Mutations in a nanobody designed against a DUF3107 domain-containing protein

The target is a DUF3107 domain-containing protein from Thermomonosporaceae: MQVRIGVQNVPKELVVDTALSADEVQDALREALSGPDGVLVLKDRRAGRIVIPAGRVGYLEISEDEQRSVGFGTQYT

The starting binder, numbered sequentially along its chain, is: QVQLQESGGGLVQPGGSLRLSCAASGSVEYIASMGWYRQAPGKQRELVAAILRSGSAKYADSVKGRFTISRDNAKNTVYLQMNSLKPEDTAVYYCTARSLISDPDYWGQGTQVTVSS

Predicted starting complex, target first:
């Protein structure tokens, strides 16, 4: 699944290919924003660990137009 | 790395209850979600329940209303309360965790749950 990340003062969008579901990625951002000095951490399948200070994240674009992911699936309540 | 230790399995009569626990240790700060899969003999492994760090949960249709997943963030432990157990719930139950920083999911060794008269 691809996640596109806009970072403040970084003109190029960061693209991450993650094994996580959309709900897991969204929840990770929410958790990172809830504490002081939080960071968003994601593993890209090829490039390794990506670490962004949560306060510098402008947006995430999460695409679900691909095959549904394995594992815990895509929906939480 | 993350280690998962399940406990609470056993033998119970139909209609009975069990509570499974799974304690995570090691590099737990980046666990994105935890959950339970089960596998009965001759069947494929199936998702039972999963829970996010926020506490948001999902369930397989076959267990909705009977099973409840919960977590204790301070102990890095998830629980599966299994009520109104049926013989069809007989399986090995595996605790699983998905990580923000690691590609393969983590799996426990499994705990046997047997529902029999």
């Amino acid at each position: 699944m691809q996640v596109r990340i806009g970072v403040q003062n970084v003109p190029k969008e960061l693209v991450v290919d993650t094994a996580l579901s959309a709900d897991e990625v969204q929840d990770a951002l929410r958790e990172a924003l809830s504490g002081p000095d939080g960071v968003l951490v994601l593993k890209d399948r090829r490039a390794g660990r990506i670490v962004i200070p949560a306060g510098r994240v402008g947006y995430l674009e999460i695409s679900e137009d691909e095959q549904r992911s394995v594992g815990f699936g895509t929906q939480y309540t | 790395q993350v280690q998962l230790q399940e406990s609470g399995g056993g033998l119970v009569q139909p209609g009975g209850s069990l509570r499974l626990s799974c304690a995570a240790s090691g590099s737990v700060e980046y666990i994105a979600s935890m959950g339970w899969y089960r596998q009965a003999p001759g069947k494929q492994r199936e998702l039972v329940a999963a829970i996010l760090r926020s506490g948001s949960a999902k369930y397989a249709d076959s267990v909705k209303g009977r099973f409840t997943i919960s977590r204790d963030n301070a102990k890095n432990t998830v629980y599966l309360q299994m009520n109104s157990l049926k013989p069809e719930d007989t399986a090995v139950y595996y605790c699983t965790a998905r990580s923000l920083i690691s590609d393969p999911d983590y799996w426990g060794q499994g705990t046997q749950v047997t529902v029999s008269s």

All structures and outcomes here are model predictions, not experimental findings.

The first mutant is K58I/I101E. Binder Lys58, in CDR2, has no lasting target contact, while Ile101, in CDR3, rests against target Arg49. The modelled interaction gets much weaker, and the starting design remains the incumbent. The mutant cannot be reliably placed on the target, and neither mutation can be singled out.

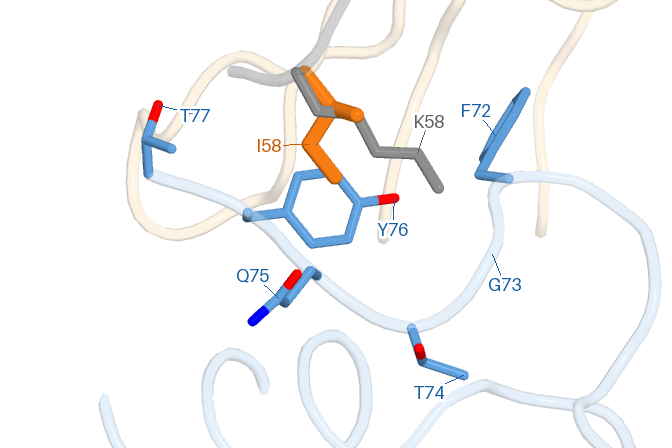
K58I is overlaid on the earlier pose near target Phe72 to Thr77, with the old side chain gray, the new one orange and the target blue. Only one of the repeated predictions is pictured each time, with dashes for its possible hydrogen bonds; the description keeps to bonds found in a majority of the models.

Y30W/A32V/L52D alters CDR1 and CDR2. Tyr30 lies against target Val41, Ala32 grazes target Leu20 and Glu24, and Leu52 covers Asp23, Glu24 and Asp27 on a target helix. The combination is predicted to be strongly deleterious. No clear binding mode emerges; repulsion between Asp52 and the acidic helix may contribute.

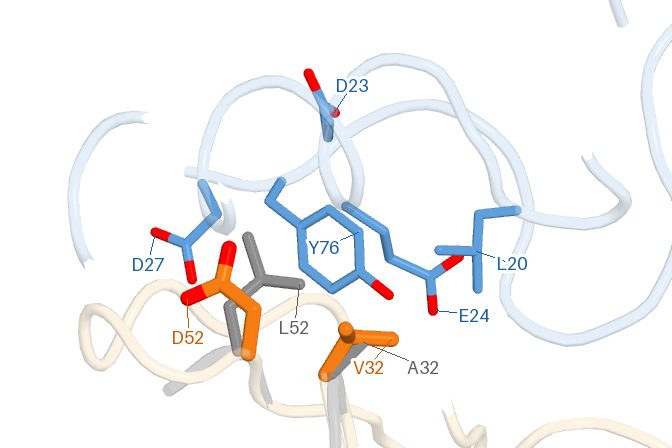
L52D and A32V are overlaid on the earlier pose beside target Leu20, Asp23, Glu24 and Asp27.

A50V enlarges a CDR2 alanine that contacts target Phe72. The predicted effect is negative. The binder's placement becomes uncertain, possibly because a branched side chain needs more room than is available.

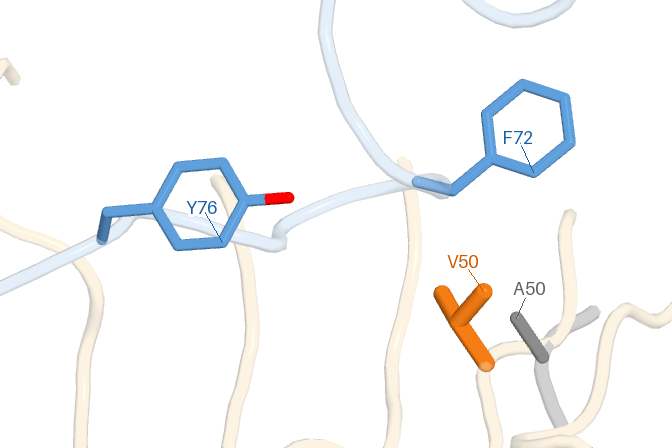
A50V is shown with target Phe72 and Tyr76.

S54R replaces a CDR2 serine that hydrogen bonds to target Asp27 through both backbone and side chain. The modelled interface improves, and this mutant becomes the incumbent. Arg54 keeps the backbone bond, lies along target Asp27, Arg30 and Glu31, forms a salt bridge with that glutamate and hydrogen bonds to target Ser34. Its length and positive charge probably let it engage more of the largely acidic helix.

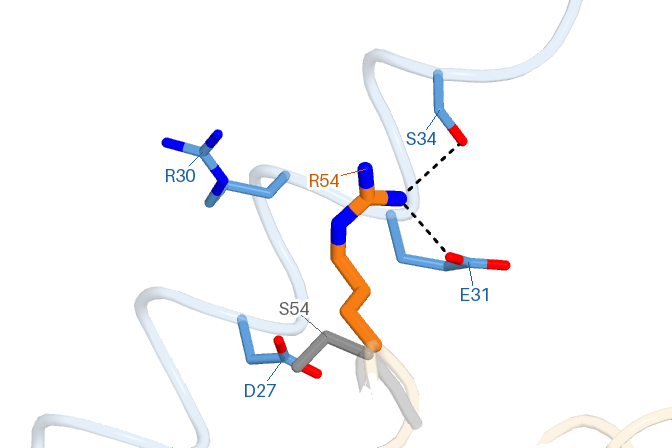
S54R is shown with target Asp27, Arg30, Glu31 and Ser34.

R53N/R98M/S99A spans CDR2 and CDR3. Arg53 has a backbone hydrogen bond to target Asp27 and a salt bridge with target Glu31. Arg98 pairs with target Glu24 and bonds to the backbone of target Ala19, while Ser99 brushes target Leu20. The modelled interaction gets far weaker, with no dependable binding geometry. Removing both arginines from their acidic partners is a plausible cause, although the mutations are not separated.

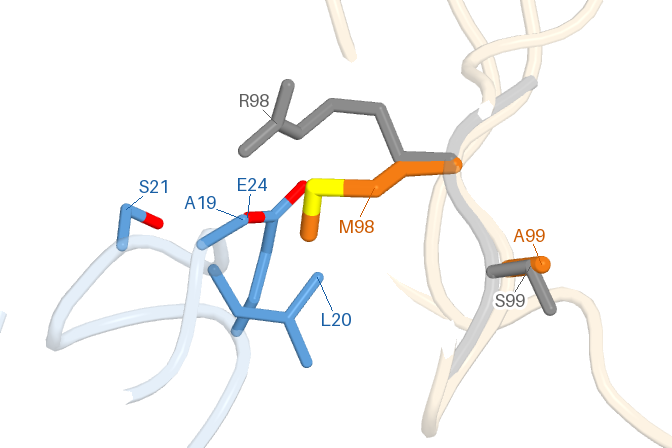
R98M and S99A are overlaid on the earlier pose near target Ala19, Leu20, Ser21 and Glu24.

L52W/D103E changes the leucine over target Asp23, Glu24 and Asp27, and a CDR3 aspartate touching target Lys43. The predicted effect is strongly negative. The complex is poorly defined, perhaps because tryptophan is too bulky to sit against the helix, though Glu103 may also matter.

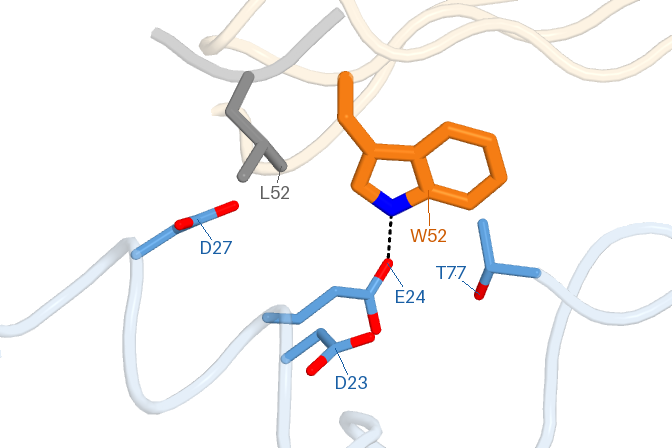
L52W is shown with target Asp23, Glu24, Asp27 and Thr77.

A32I/R98F replaces Ala32, now resting on target Leu20, and Arg98, the partner of target Ala19 and Glu24. The modelled interface deteriorates sharply, leaving no trustworthy arrangement. Phenylalanine can supply neither the salt bridge nor the side-chain hydrogen bond of arginine, and Ile32 may add crowding.

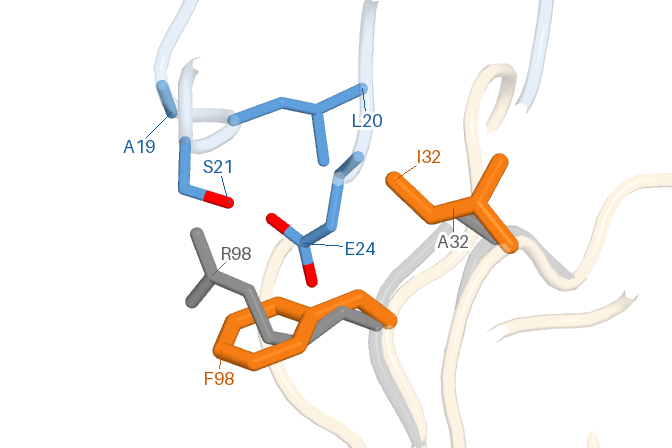
R98F and A32I are overlaid on the earlier pose near target Ala19, Leu20, Ser21 and Glu24.

S99G removes the side chain of a CDR3 residue that only skims target Leu20. It is predicted to be highly deleterious, and the binder finds no settled position. So marginal a contact does not explain the loss; glycine may make the loop too flexible.

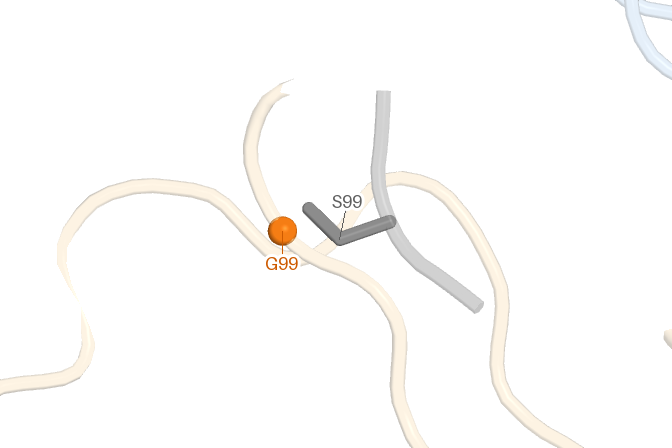
S99G is shown with no target residue near enough to draw.

S56R/A57T changes neighbouring CDR2 residues, neither in sustained contact with the target. The modelled interaction gets stronger, and both mutations join the incumbent. Arg56 forms a salt bridge with target Asp23, lies against target Tyr76 and Thr77, and hydrogen bonds to the tyrosine's backbone. Thr57 bonds to target Thr77, including backbone to backbone, while binder Asp103 loses its contact with target Lys43. The gain probably comes from securing the target's C-terminal tail.

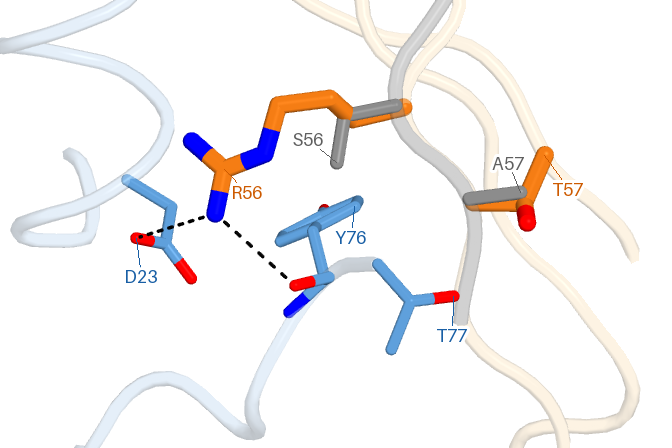
S56R and A57T are shown with target Asp23, Tyr76 and Thr77.

I101T puts a smaller, polar residue in place of the isoleucine against target Arg49. It is predicted to be about neutral and is not carried forward. Thr101 makes the same contact, suggesting that either branched side chain suffices.

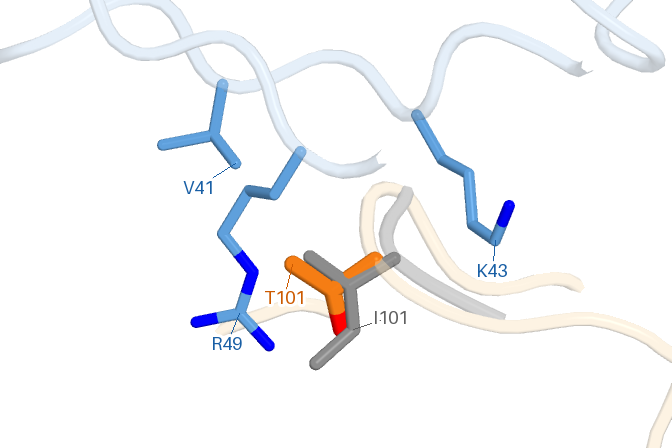
I101T is shown with target Val41, Lys43 and Arg49.

S102W replaces a CDR3 serine in glancing contact with target Lys43. The modelled interface deteriorates greatly. Tryptophan merely brushes target Lys43 and Arg49, although binder Asp103 gains a salt bridge with that lysine. These contacts do not account for the decline; a large, poorly buried ring may disturb the loop.

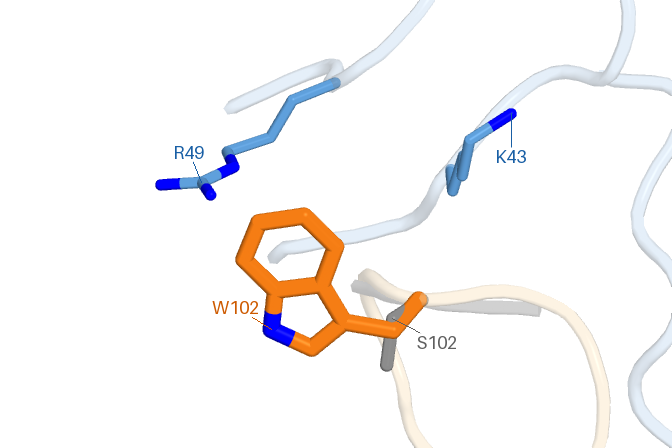
S102W is shown with target Lys43 and Arg49.

R53K/I101T/S102E alters the arginine bound to target Asp27 and Glu31, the isoleucine on target Arg49 and the serine near target Lys43. The predicted effect is positive, making this the incumbent. Lys53 retains the backbone bond to Asp27 and touches Glu31 without the salt bridge; Thr101 and Glu102 keep their predecessors' contacts. No new contact explains the gain. Since I101T alone is about neutral, the other mutations probably matter, perhaps through attraction between Glu102 and the basic target residues nearby.

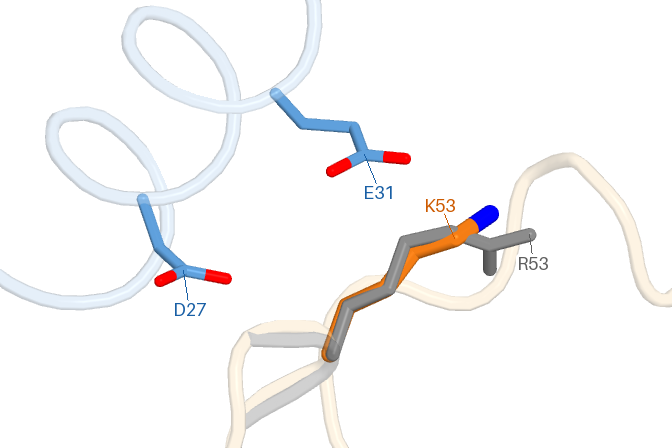
R53K is shown with target Asp27 and Glu31.

A32R/A50Y/K58Y acts where Ala32 meets target Leu20, Ala50 now meets target Tyr76, and Lys58 lies along target Thr74 and Tyr76. The modelled interaction gets much weaker. No credible complex forms, plausibly because large residues at the alanine positions hold the surfaces apart.

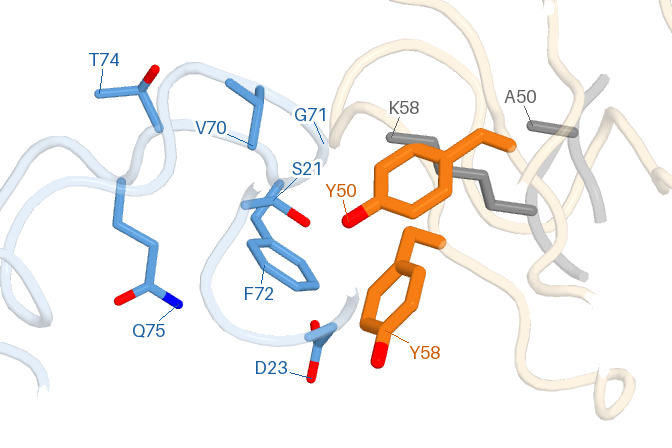
A50Y and K58Y are shown with target residues including Asp23, Phe72, Thr74 and Gln75.

T57Y/T101Q exchanges Thr57, whose backbone pairs with that of target Thr77, and Thr101, which touches target Arg49. The pair is predicted to be severely deleterious, and the binding orientation is unresolved. Tyrosine might disrupt the pairing with the tail, or glutamine might fit less well than a branched residue.

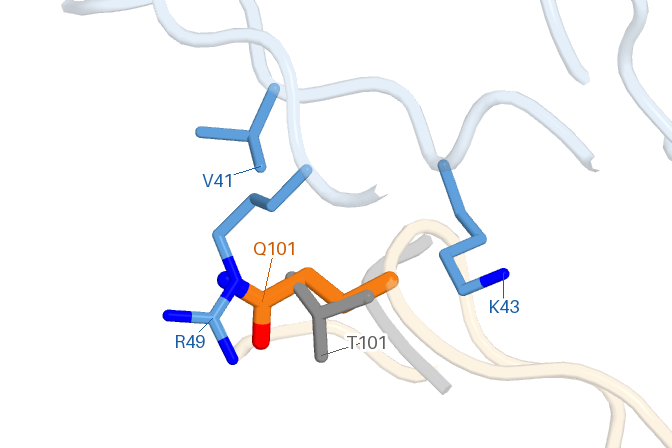
T101Q is shown with target Val41, Lys43 and Arg49.

A32T/D105P changes the alanine on target Leu20 and a CDR3 aspartate with no regular target partner. The predicted effect is negative. Thr32 only grazes target Leu20, Glu24 and Asp27, and binder Arg98 no longer packs against Glu24. Binder Tyr37, Leu47 and Ala50 gain contact with target Phe72, apparently without compensating for a looser fit at the helix.

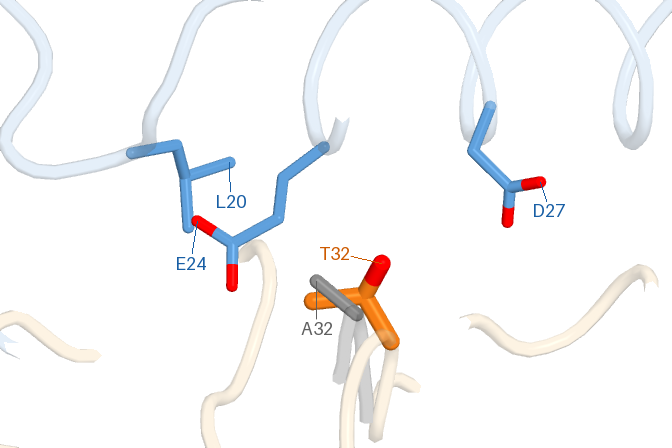
A32T is shown with target Leu20, Glu24 and Asp27.

A32T alone replaces the same alanine against target Leu20. Relative to the incumbent, the modelled interface deteriorates. Threonine again makes only faint contact with target Leu20, Glu24 and Asp27. This mutation is thus costly without D105P, which suggests that the site suits a smaller side chain.

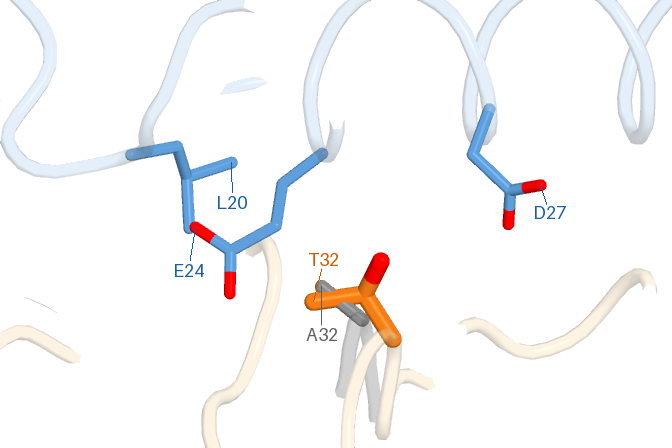
The single mutation A32T is shown beside target Leu20, Glu24 and Asp27.

L52F introduces a ring where leucine touches target Asp23, Glu24, Asp27 and now Tyr76. The modelled interaction gets far weaker, and the binder's position is uncertain. As with the mutant containing Trp52, a rigid aromatic group probably fits poorly against the helix.

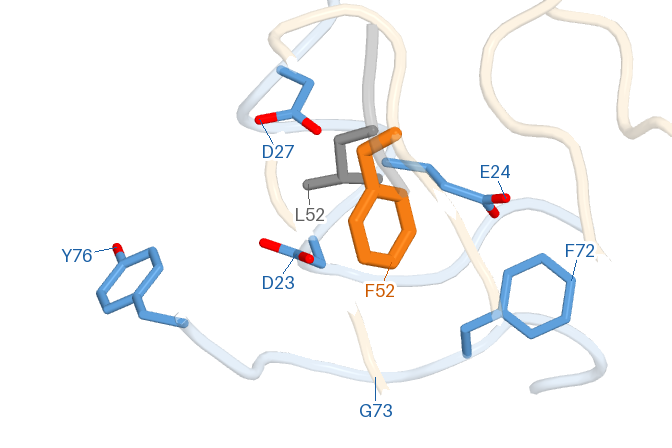
L52F is shown with target residues including Asp23, Glu24, Asp27 and Tyr76.

S99Y enlarges the serine at the edge of target Leu20. The predicted effect is strongly negative, with no well-defined complex. Because glycine is also deleterious, serine may support the shape of CDR3 in a way its target contacts do not reveal.

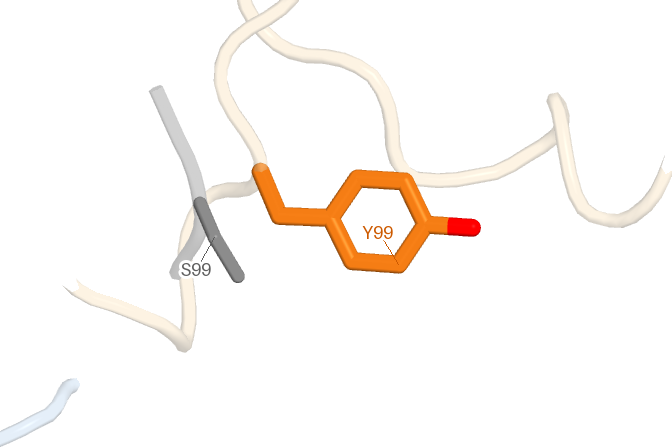
S99Y is shown without target residues, none being close enough to draw.

The best design carries R53K/S54R/S56R/A57T/I101T/S102E, and its confidently modelled interface is predicted to be far better than that of the starting binder: QVQLQESGGGLVQPGGSLRLSCAASGSVEYIASMGWYRQAPGKQRELVAAILKRGRTKYADSVKGRFTISRDNAKNTVYLQMNSLKPEDTAVYYCTARSLTEDPDYWGQGTQVTVSS

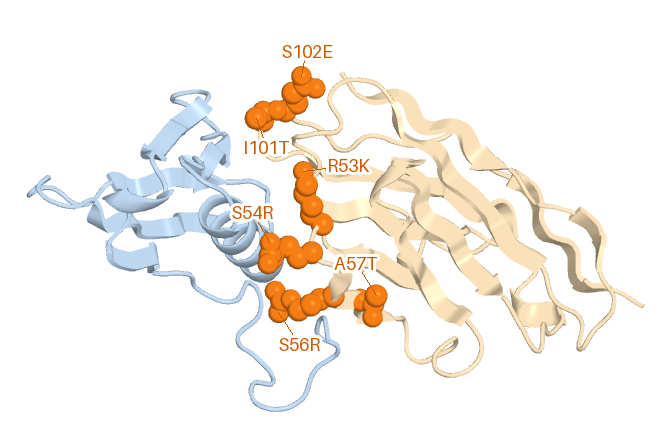
The whole final complex has the target in pale blue, the binder in pale orange and the mutated side chains as orange spheres.

The predictions favor a binder that meets the target's acidic helix with long, basic side chains: Arg98 at target Glu24, and Lys53 and Arg54 at target Asp27 and Glu31. Binder Ser33 adds a hydrogen bond to Glu24, and the aliphatic Leu52 fits between helix and tail. Binder Ala50, Arg56 and Lys58 lie against target Tyr76, while Thr57 pairs with the backbone of target Thr77. On the target's strands, Val41 meets the aromatic binder Tyr30, Lys43 bonds to the backbone of binder Leu100, and Arg49 accepts isoleucine or threonine at binder position 101.

Within the binder, the predictions also favor keeping alanine at 32 and 50 and serine at 99, and they accept glutamate at 102. They disfavor aromatic residues at 52 and tryptophan at 102. Replacing Arg98 also appears best avoided, although that evidence comes only from combined mutations.